Scientist: A tryptophan sits in a loop at the binding site of this target, a YdhG-like domain-containing protein.

The target sequence is MSKESVEQYIEKHPKNIQEITVNLRQLILNTSSEWTEEIKWGMPSYSINKNICYLQASKNHVNLGFYHGAQLEDPHNLLGGTGKQMRHIRVKKMEDIDEDSLKLYVKNAIQLDQS

The starting binder, 69 residues long, is SDDFEGMSEEEIEIHANDELATLYAMLKEAKNDPEARAMIKANARSVLESYKKHGNEKLIKQALELLAQ

Predicted starting complex, target first:
Amino acid sequence: MSKESVEQYIEKHPKNIQEITVNLRQLILNTSSEWTEEIKWGMPSYSINKNICYLQASKNHVNLGFYHGAQLEDPHNLLGGTGKQMRHIRVKKMEDIDEDSLKLYVKNAIQLDQS
Amino acid sequence: SDDFEGMSEEEIEIHANDELATLYAMLKEAKNDPEARAMIKANARSVLESYKKHGNEKLIKQALELLAQ
């Protein structure tokens, strides 16, 4: 599908953003063995049955996005965005990553995909 | 509810421009995918309504231009 690799996507961003993106990528991949990872709509995208989440790296932050995020529970008030379904968690620096909290959101999104 | 509570005008504009840029990039990639385009435009319409509630004419114009793609 995608000829551009996720690694190539990551490498074109500033080093601090690369570090955050790599960490979030590993966090996503560690939640399931069933992920399809591909570049979709210009960014790393993750699906099992349907599109579930994505990583969007920018100059000053990385968004961990959820294609159906409006349907996710938000127990830690991390979800932002004003789209109909799309929500995201904005990560500005490595210390913003609460691994257990972010894994909960990703696992809940997997659950949503299975229902 | 106010999606911009606690944000300065500069923070709102930065956040909104990032949101619009994401949707624009997705729409450009999906030009031959009507189902994807419909999903993306549904998100853009919701974003437009949020900008209208806030009252920022520049962001409203940009969201309308996105929807015209």

How do they meet?

Colleague: Two binder helices lie against the target's strands and loops, touching that residue, Trp41, and the loop from Thr82 to Met86. Every structure and effect here is a computed prediction, not a measurement.

Scientist: How would binding shift with glutamine in place of the binder's Met26?

Colleague: It would likely weaken sharply. Met26, in the first helix, rests against the target's Trp41, Met43 and Met86, and with glutamine no reliable complex emerges. A polar amide probably suits that greasy patch poorly.

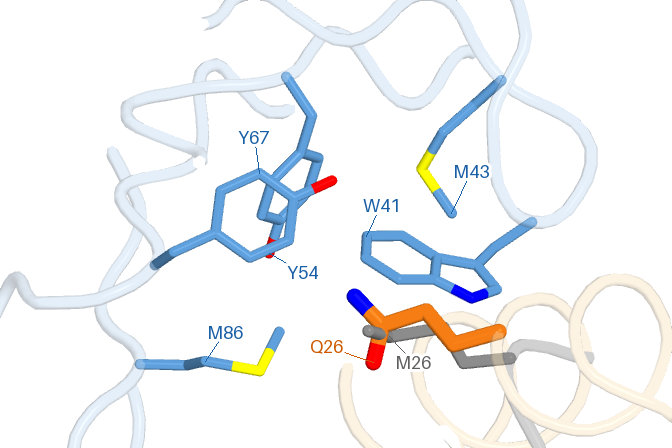
Glutamine (orange) in place of Met26 (gray), with the target's Trp41, Met43 and Met86 among the residues in blue. Only one of the repeated predictions is pictured each time, with dashes for its possible hydrogen bonds; some don't hold up in repeat predictions, and the text doesn't count them.

Scientist: Is aspartate in place of Glu19 better, worse or the same?

Colleague: Much better, by prediction. In the first helix, Glu19 hydrogen-bonds to the side chain and backbone of the target's Thr82. Asp19 keeps the backbone bond and touches Gly81, while the binder's Thr22 gains the target's Tyr54. The shorter acid may let the helix settle closer. This becomes the best design so far.

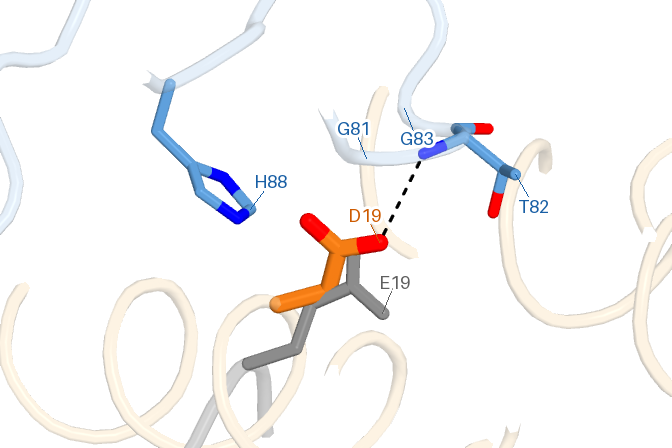
Aspartate in place of Glu19, beside the target's Gly81, Thr82 and Gly83.

Scientist: Do glycine in place of Asp19 and histidine in place of Asp33 make it stick better?

Colleague: No, predicted binding is far worse, with no dependable placement. Glycine removes the side chain facing the target's Thr82 and can loosen a helix, while Asp33, in a binder loop, only grazed Trp41. The first seems likelier to hurt, but the mutations aren't separated.

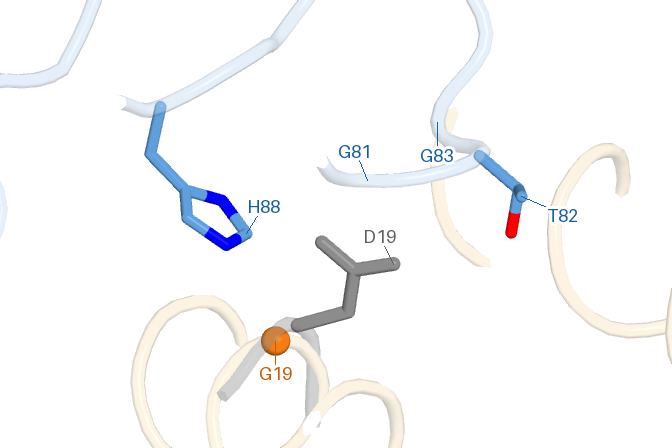
Glycine in place of Asp19, laid onto the earlier pose near the target's Gly81 and Thr82.

Scientist: If isoleucine in place of His54 were the only difference, would binding stay the same?

Colleague: No, it is expected to increase. Neither residue, in the binder's second helix, keeps steady contact with the target, so contacts don't explain the gain. Ile54 is carried forward.

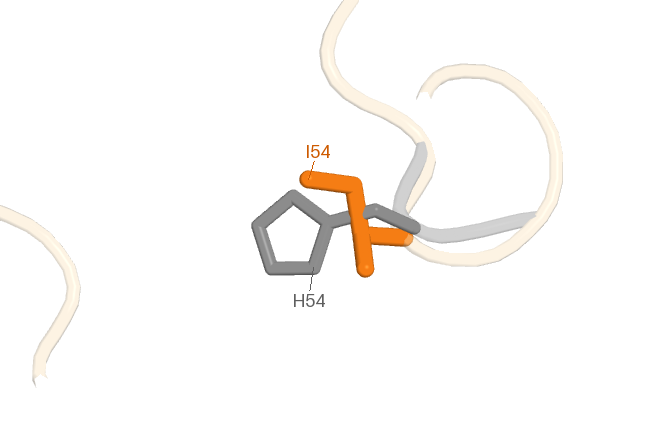
Isoleucine in place of His54, with no target residue close enough to draw.

Scientist: What would tyrosine in place of Asp18 and methionine in place of Ala30 do?

Colleague: Binding would probably weaken greatly, and no convincing complex forms. Asp18, in the first helix, hydrogen-bonds to the target's His61 and Asn63 and forms a salt bridge with Arg90, which neutral tyrosine cannot. Ala30, in a loop, only brushed Trp41, but methionine could share the blame.

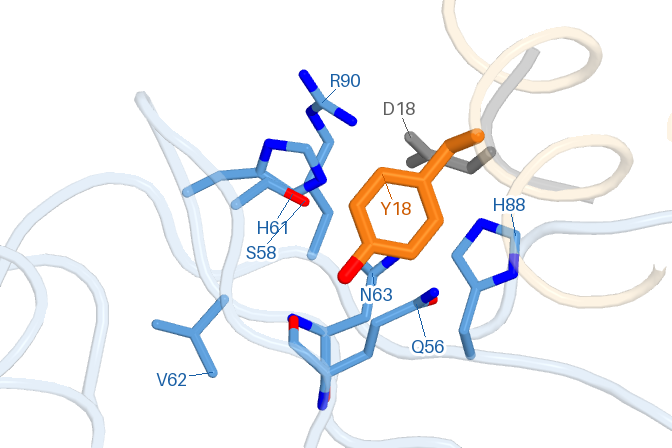
Tyrosine in place of Asp18, laid onto the earlier pose near the target's His61, Asn63 and Arg90.

Scientist: How does aspartate in place of Asn43 compare with the best design so far?

Colleague: Worse, in the prediction. The binder's Asn43, in the second helix, hydrogen-bonds to the backbone of the target's Lys84, Gln85 and Met86. Aspartate keeps the same contacts, so they don't account for the loss. Tucking a charge against that loop may be costly.

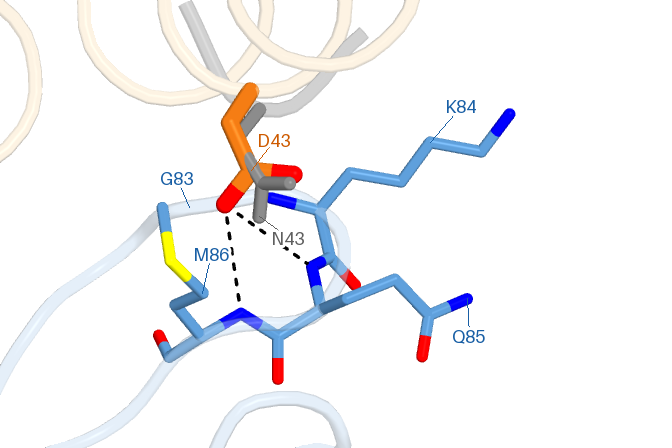
Aspartate in place of Asn43, against the target's Gly83, Lys84, Gln85 and Met86.

Scientist: Does it stick better with both phenylalanine in place of Glu29 and aspartate in place of Asn43?

Colleague: No, predicted binding stays roughly where it was. Glu29, in the first helix, lay against the target's Trp41; Phe29 touches both Trp41 and Gly42, and Asp43 again keeps its backbone bonds. Since Asp43 alone is worse, the ring seems to compensate, perhaps by covering the tryptophan better. Neither mutation is kept.

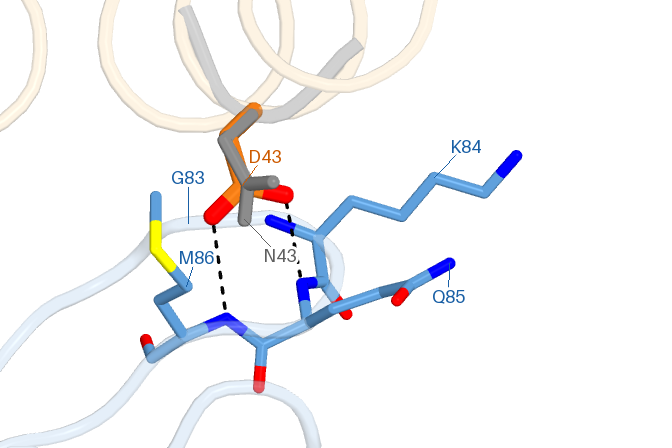
Aspartate in place of Asn43 in the double variant, beside the target's Lys84, Gln85 and Met86.

Scientist: With threonine in place of Ala25 and valine in place of Ala42, would binding be unchanged?

Colleague: No, it should increase, according to the prediction. In the first helix, Ala25 hardly reached the target's Trp41 and Gln56, whereas Thr25 nestles against its Met43. Position 42, in the second helix, only skims the target either way. The binder's Ser50 and Tyr51 gain hydrogen bonds to Thr82, though Asn43 loses one to Lys84. Neither mutation can be credited alone, and both are kept.

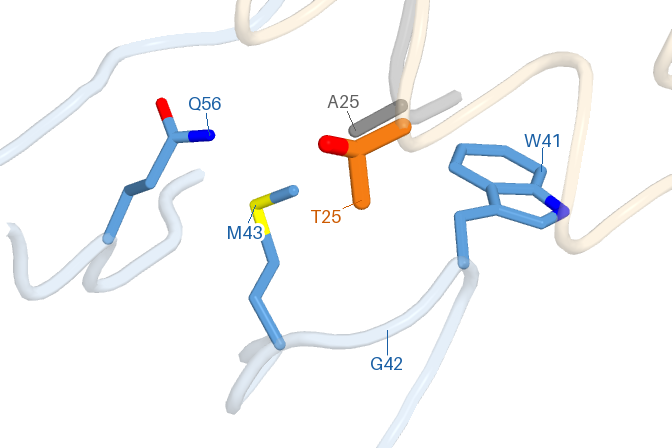
Threonine in place of Ala25, near the target's Trp41, Gly42 and Met43.

Scientist: How would binding respond to threonine in place of Asn43?

Colleague: It would likely weaken a great deal. In this design Asn43 leans on the target's Met86, but threonine makes no lasting contact. The binder shifts, and its His15 loses a hydrogen bond to the target's His88. A side chain that branches so early may fit this loop badly.

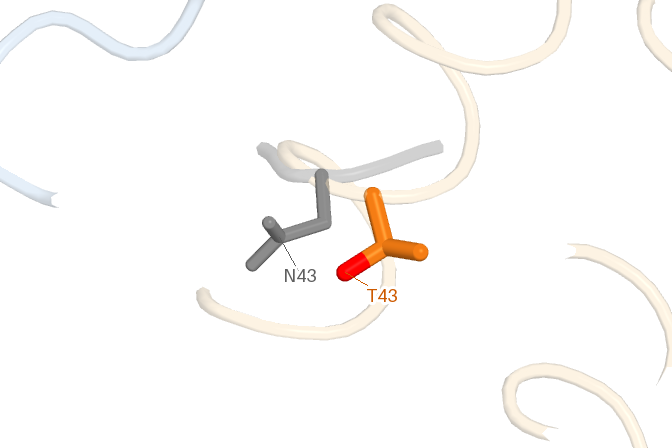
Threonine in place of Asn43, with the old binder laid onto the new pose and no target residue near enough to draw.

Scientist: Is the variant with histidine in place of Asp18 and valine in place of Met26 better, worse or the same?

Colleague: Far worse, as modelled, with no trustworthy pose. Histidine gives up the charge that paired with the target's Arg90, and valine may be too short to span Trp41, Met43 and Met86. Either could be responsible.

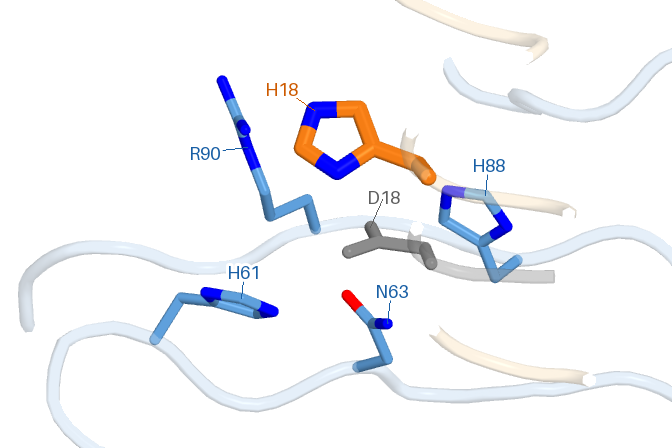
Histidine in place of Asp18, near the target's His61, Asn63 and Arg90.

Scientist: Does phenylalanine in place of Met39 make it stick better?

Colleague: Yes, it improves predicted binding. From the second helix, Met39 touched only the target's Trp41, while Phe39 also reaches Tyr67 and Met86. The broad ring plausibly fills this hydrophobic space more completely. The binder's Asp19 gains a bond to the target's Gly83 backbone, although some bonds from the second helix go. Phe39 joins the best design so far.

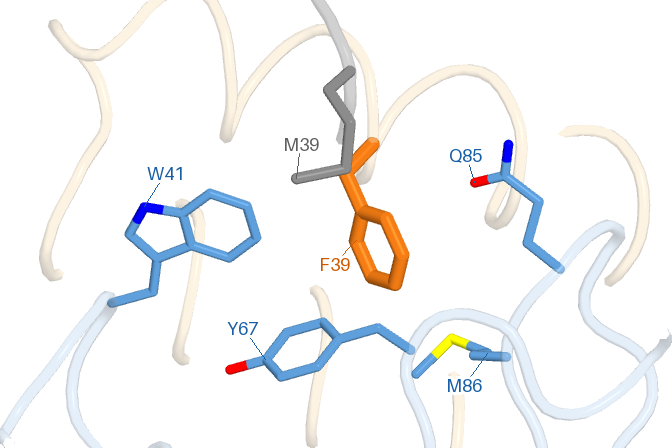
Phenylalanine in place of Met39, among the target's Trp41, Tyr67 and Met86.

Scientist: If tryptophan in place of Asp18 were the only change, would binding hold steady?

Colleague: No, it is predicted to decrease. Trp18 lies against the target's His88 and Arg90, but the salt bridge and the hydrogen bonds to His61 and Asn63 are gone. Extra surface apparently doesn't repay the lost polar pairing.

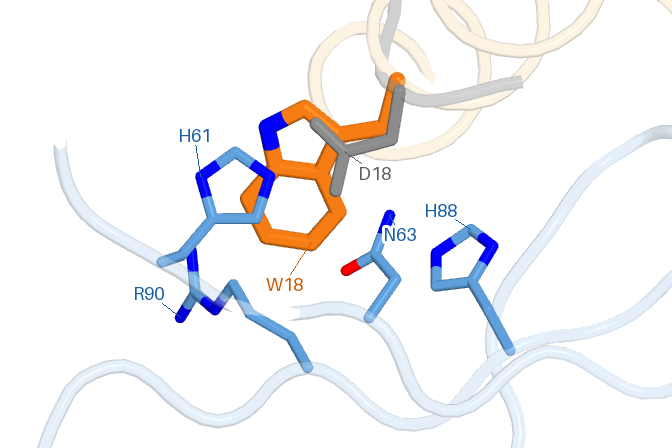
Tryptophan in place of Asp18, beside the target's His88 and Arg90.

Scientist: Which way would binding move with alanine in place of Thr22?

Colleague: It would probably not shift much. Thr22, in the first helix, sits against the target's Met43, Tyr54 and Met86, which alanine only grazes. That packing seems to contribute little, and Thr22 stays.

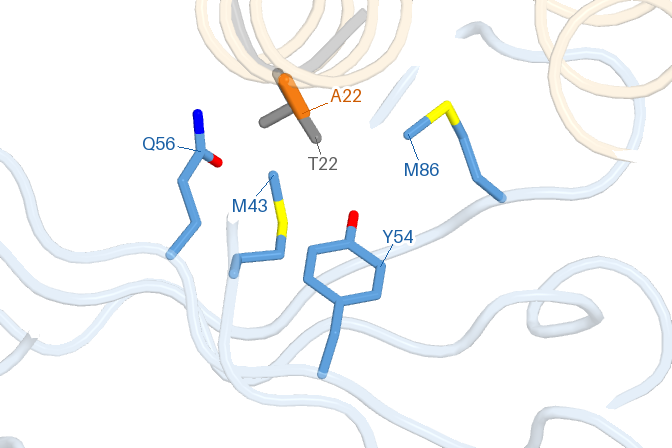
Alanine in place of Thr22, facing the target's Met43, Tyr54 and Met86.

Scientist: Is valine in place of Asn43 better, worse or the same?

Colleague: Worse, by prediction. Asn43 here bonds to the target's backbone from Lys84 to Met86 and to the Gln85 side chain. Valine, whose side chain cannot hydrogen-bond, retains only contact with Met86, and the binder sits differently. Alongside aspartate and threonine, this suggests the loop suits a neutral amide.

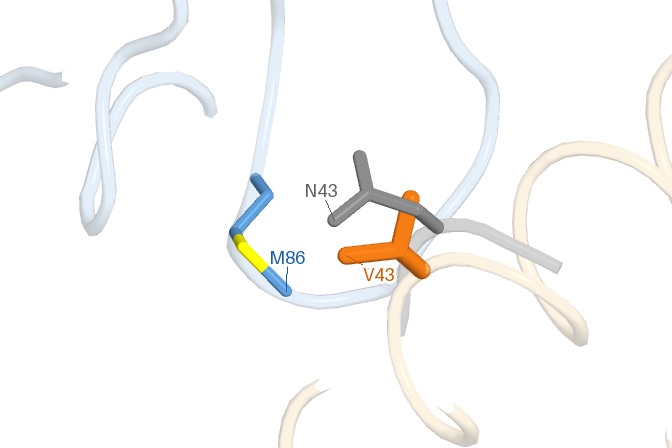
Valine in place of Asn43 near the target's Met86, with the old binder laid onto the new pose.

Scientist: Do lysine in place of Ala16 and glutamate in place of Asp18 help it stick?

Colleague: No, they make computed binding much worse. Ala16, in the first helix, touched the target's Thr82, and lysine loses that contact. Glu18 still pairs with Arg90 and His61 but misses Asn63, and the binder's His15 lets go of His88. The longer acid may misalign the helix, though lysine could equally be the cause.

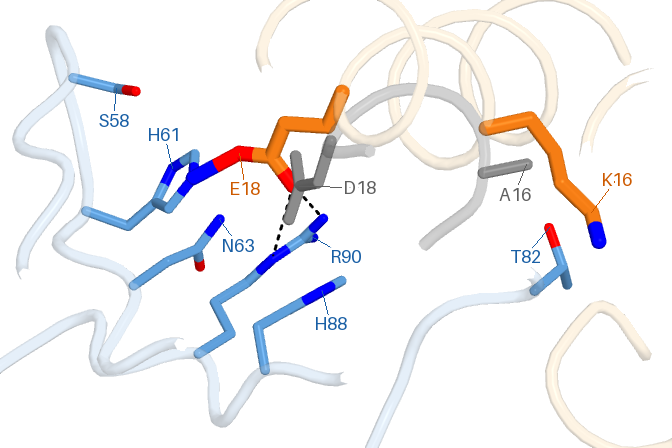
Glutamate in place of Asp18 and lysine in place of Ala16, near the target's His61, Asn63, Thr82 and Arg90.

Scientist: Would binding remain the same with only glutamate in place of Met26?

Colleague: No, it is expected to fall steeply. Methionine's packing against the target's Trp41 and Met43 gives way to a hydrogen bond with Gln56, in a different pose. As with glutamine, a polar tip seems unwelcome in this patch.

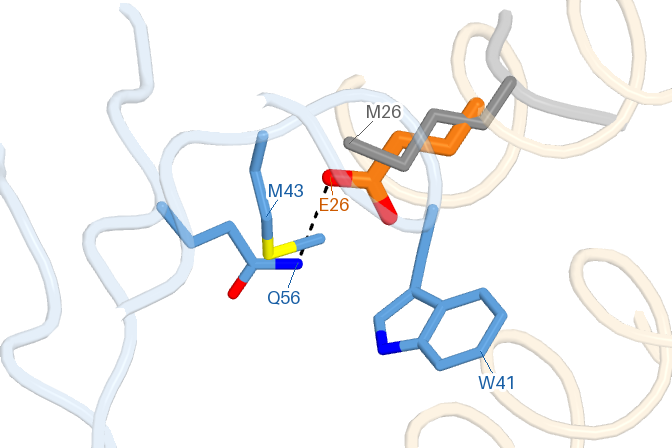
Glutamate in place of Met26 near the target's Trp41, Met43 and Gln56, with the old binder laid onto the new pose.

Scientist: Which design is best overall?

Colleague: The one carrying Asp19, Thr25, Phe39, Val42 and Ile54, which is predicted to bind far better than the start, with a confidently modelled interface.

Its sequence is SDDFEGMSEEEIEIHANDDLATLYTMLKEAKNDPEARAFIKVNARSVLESYKKIGNEKLIKQALELLAQ

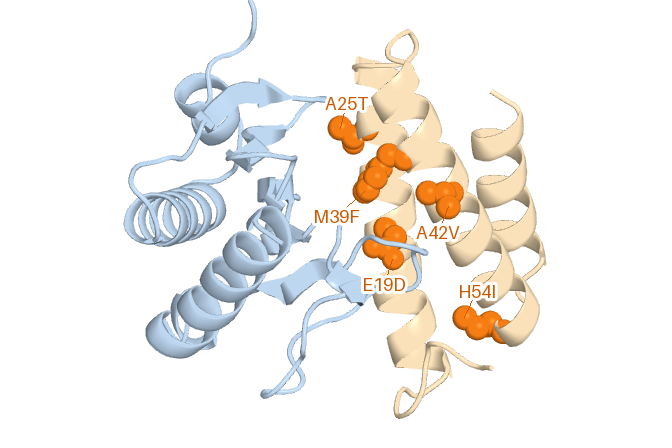
The final complex, with the target pale blue, the binder pale orange and the side chains that differ from the start as orange spheres.

Scientist: So what does this target want from a binder?

Colleague: The predictions favor hydrophobic cover around the target's Trp41, supplied by methionine at binder position 26 and phenylalanine at 39. They favor aspartate at 18, facing the target's His61, Asn63 and Arg90. Along the target's Thr82 to Met86 loop, they favor a short acid at binder position 19 and asparagine at 43, both bonding to backbone.

Position 22 tolerates alanine. Thr25 and Val42 are supported only as a pair, and Ile54 helps without steady target contact. The predictions argue against polar side chains at 26, against aspartate, threonine or valine at 43, and against trading the aspartate at 18 for aromatic bulk.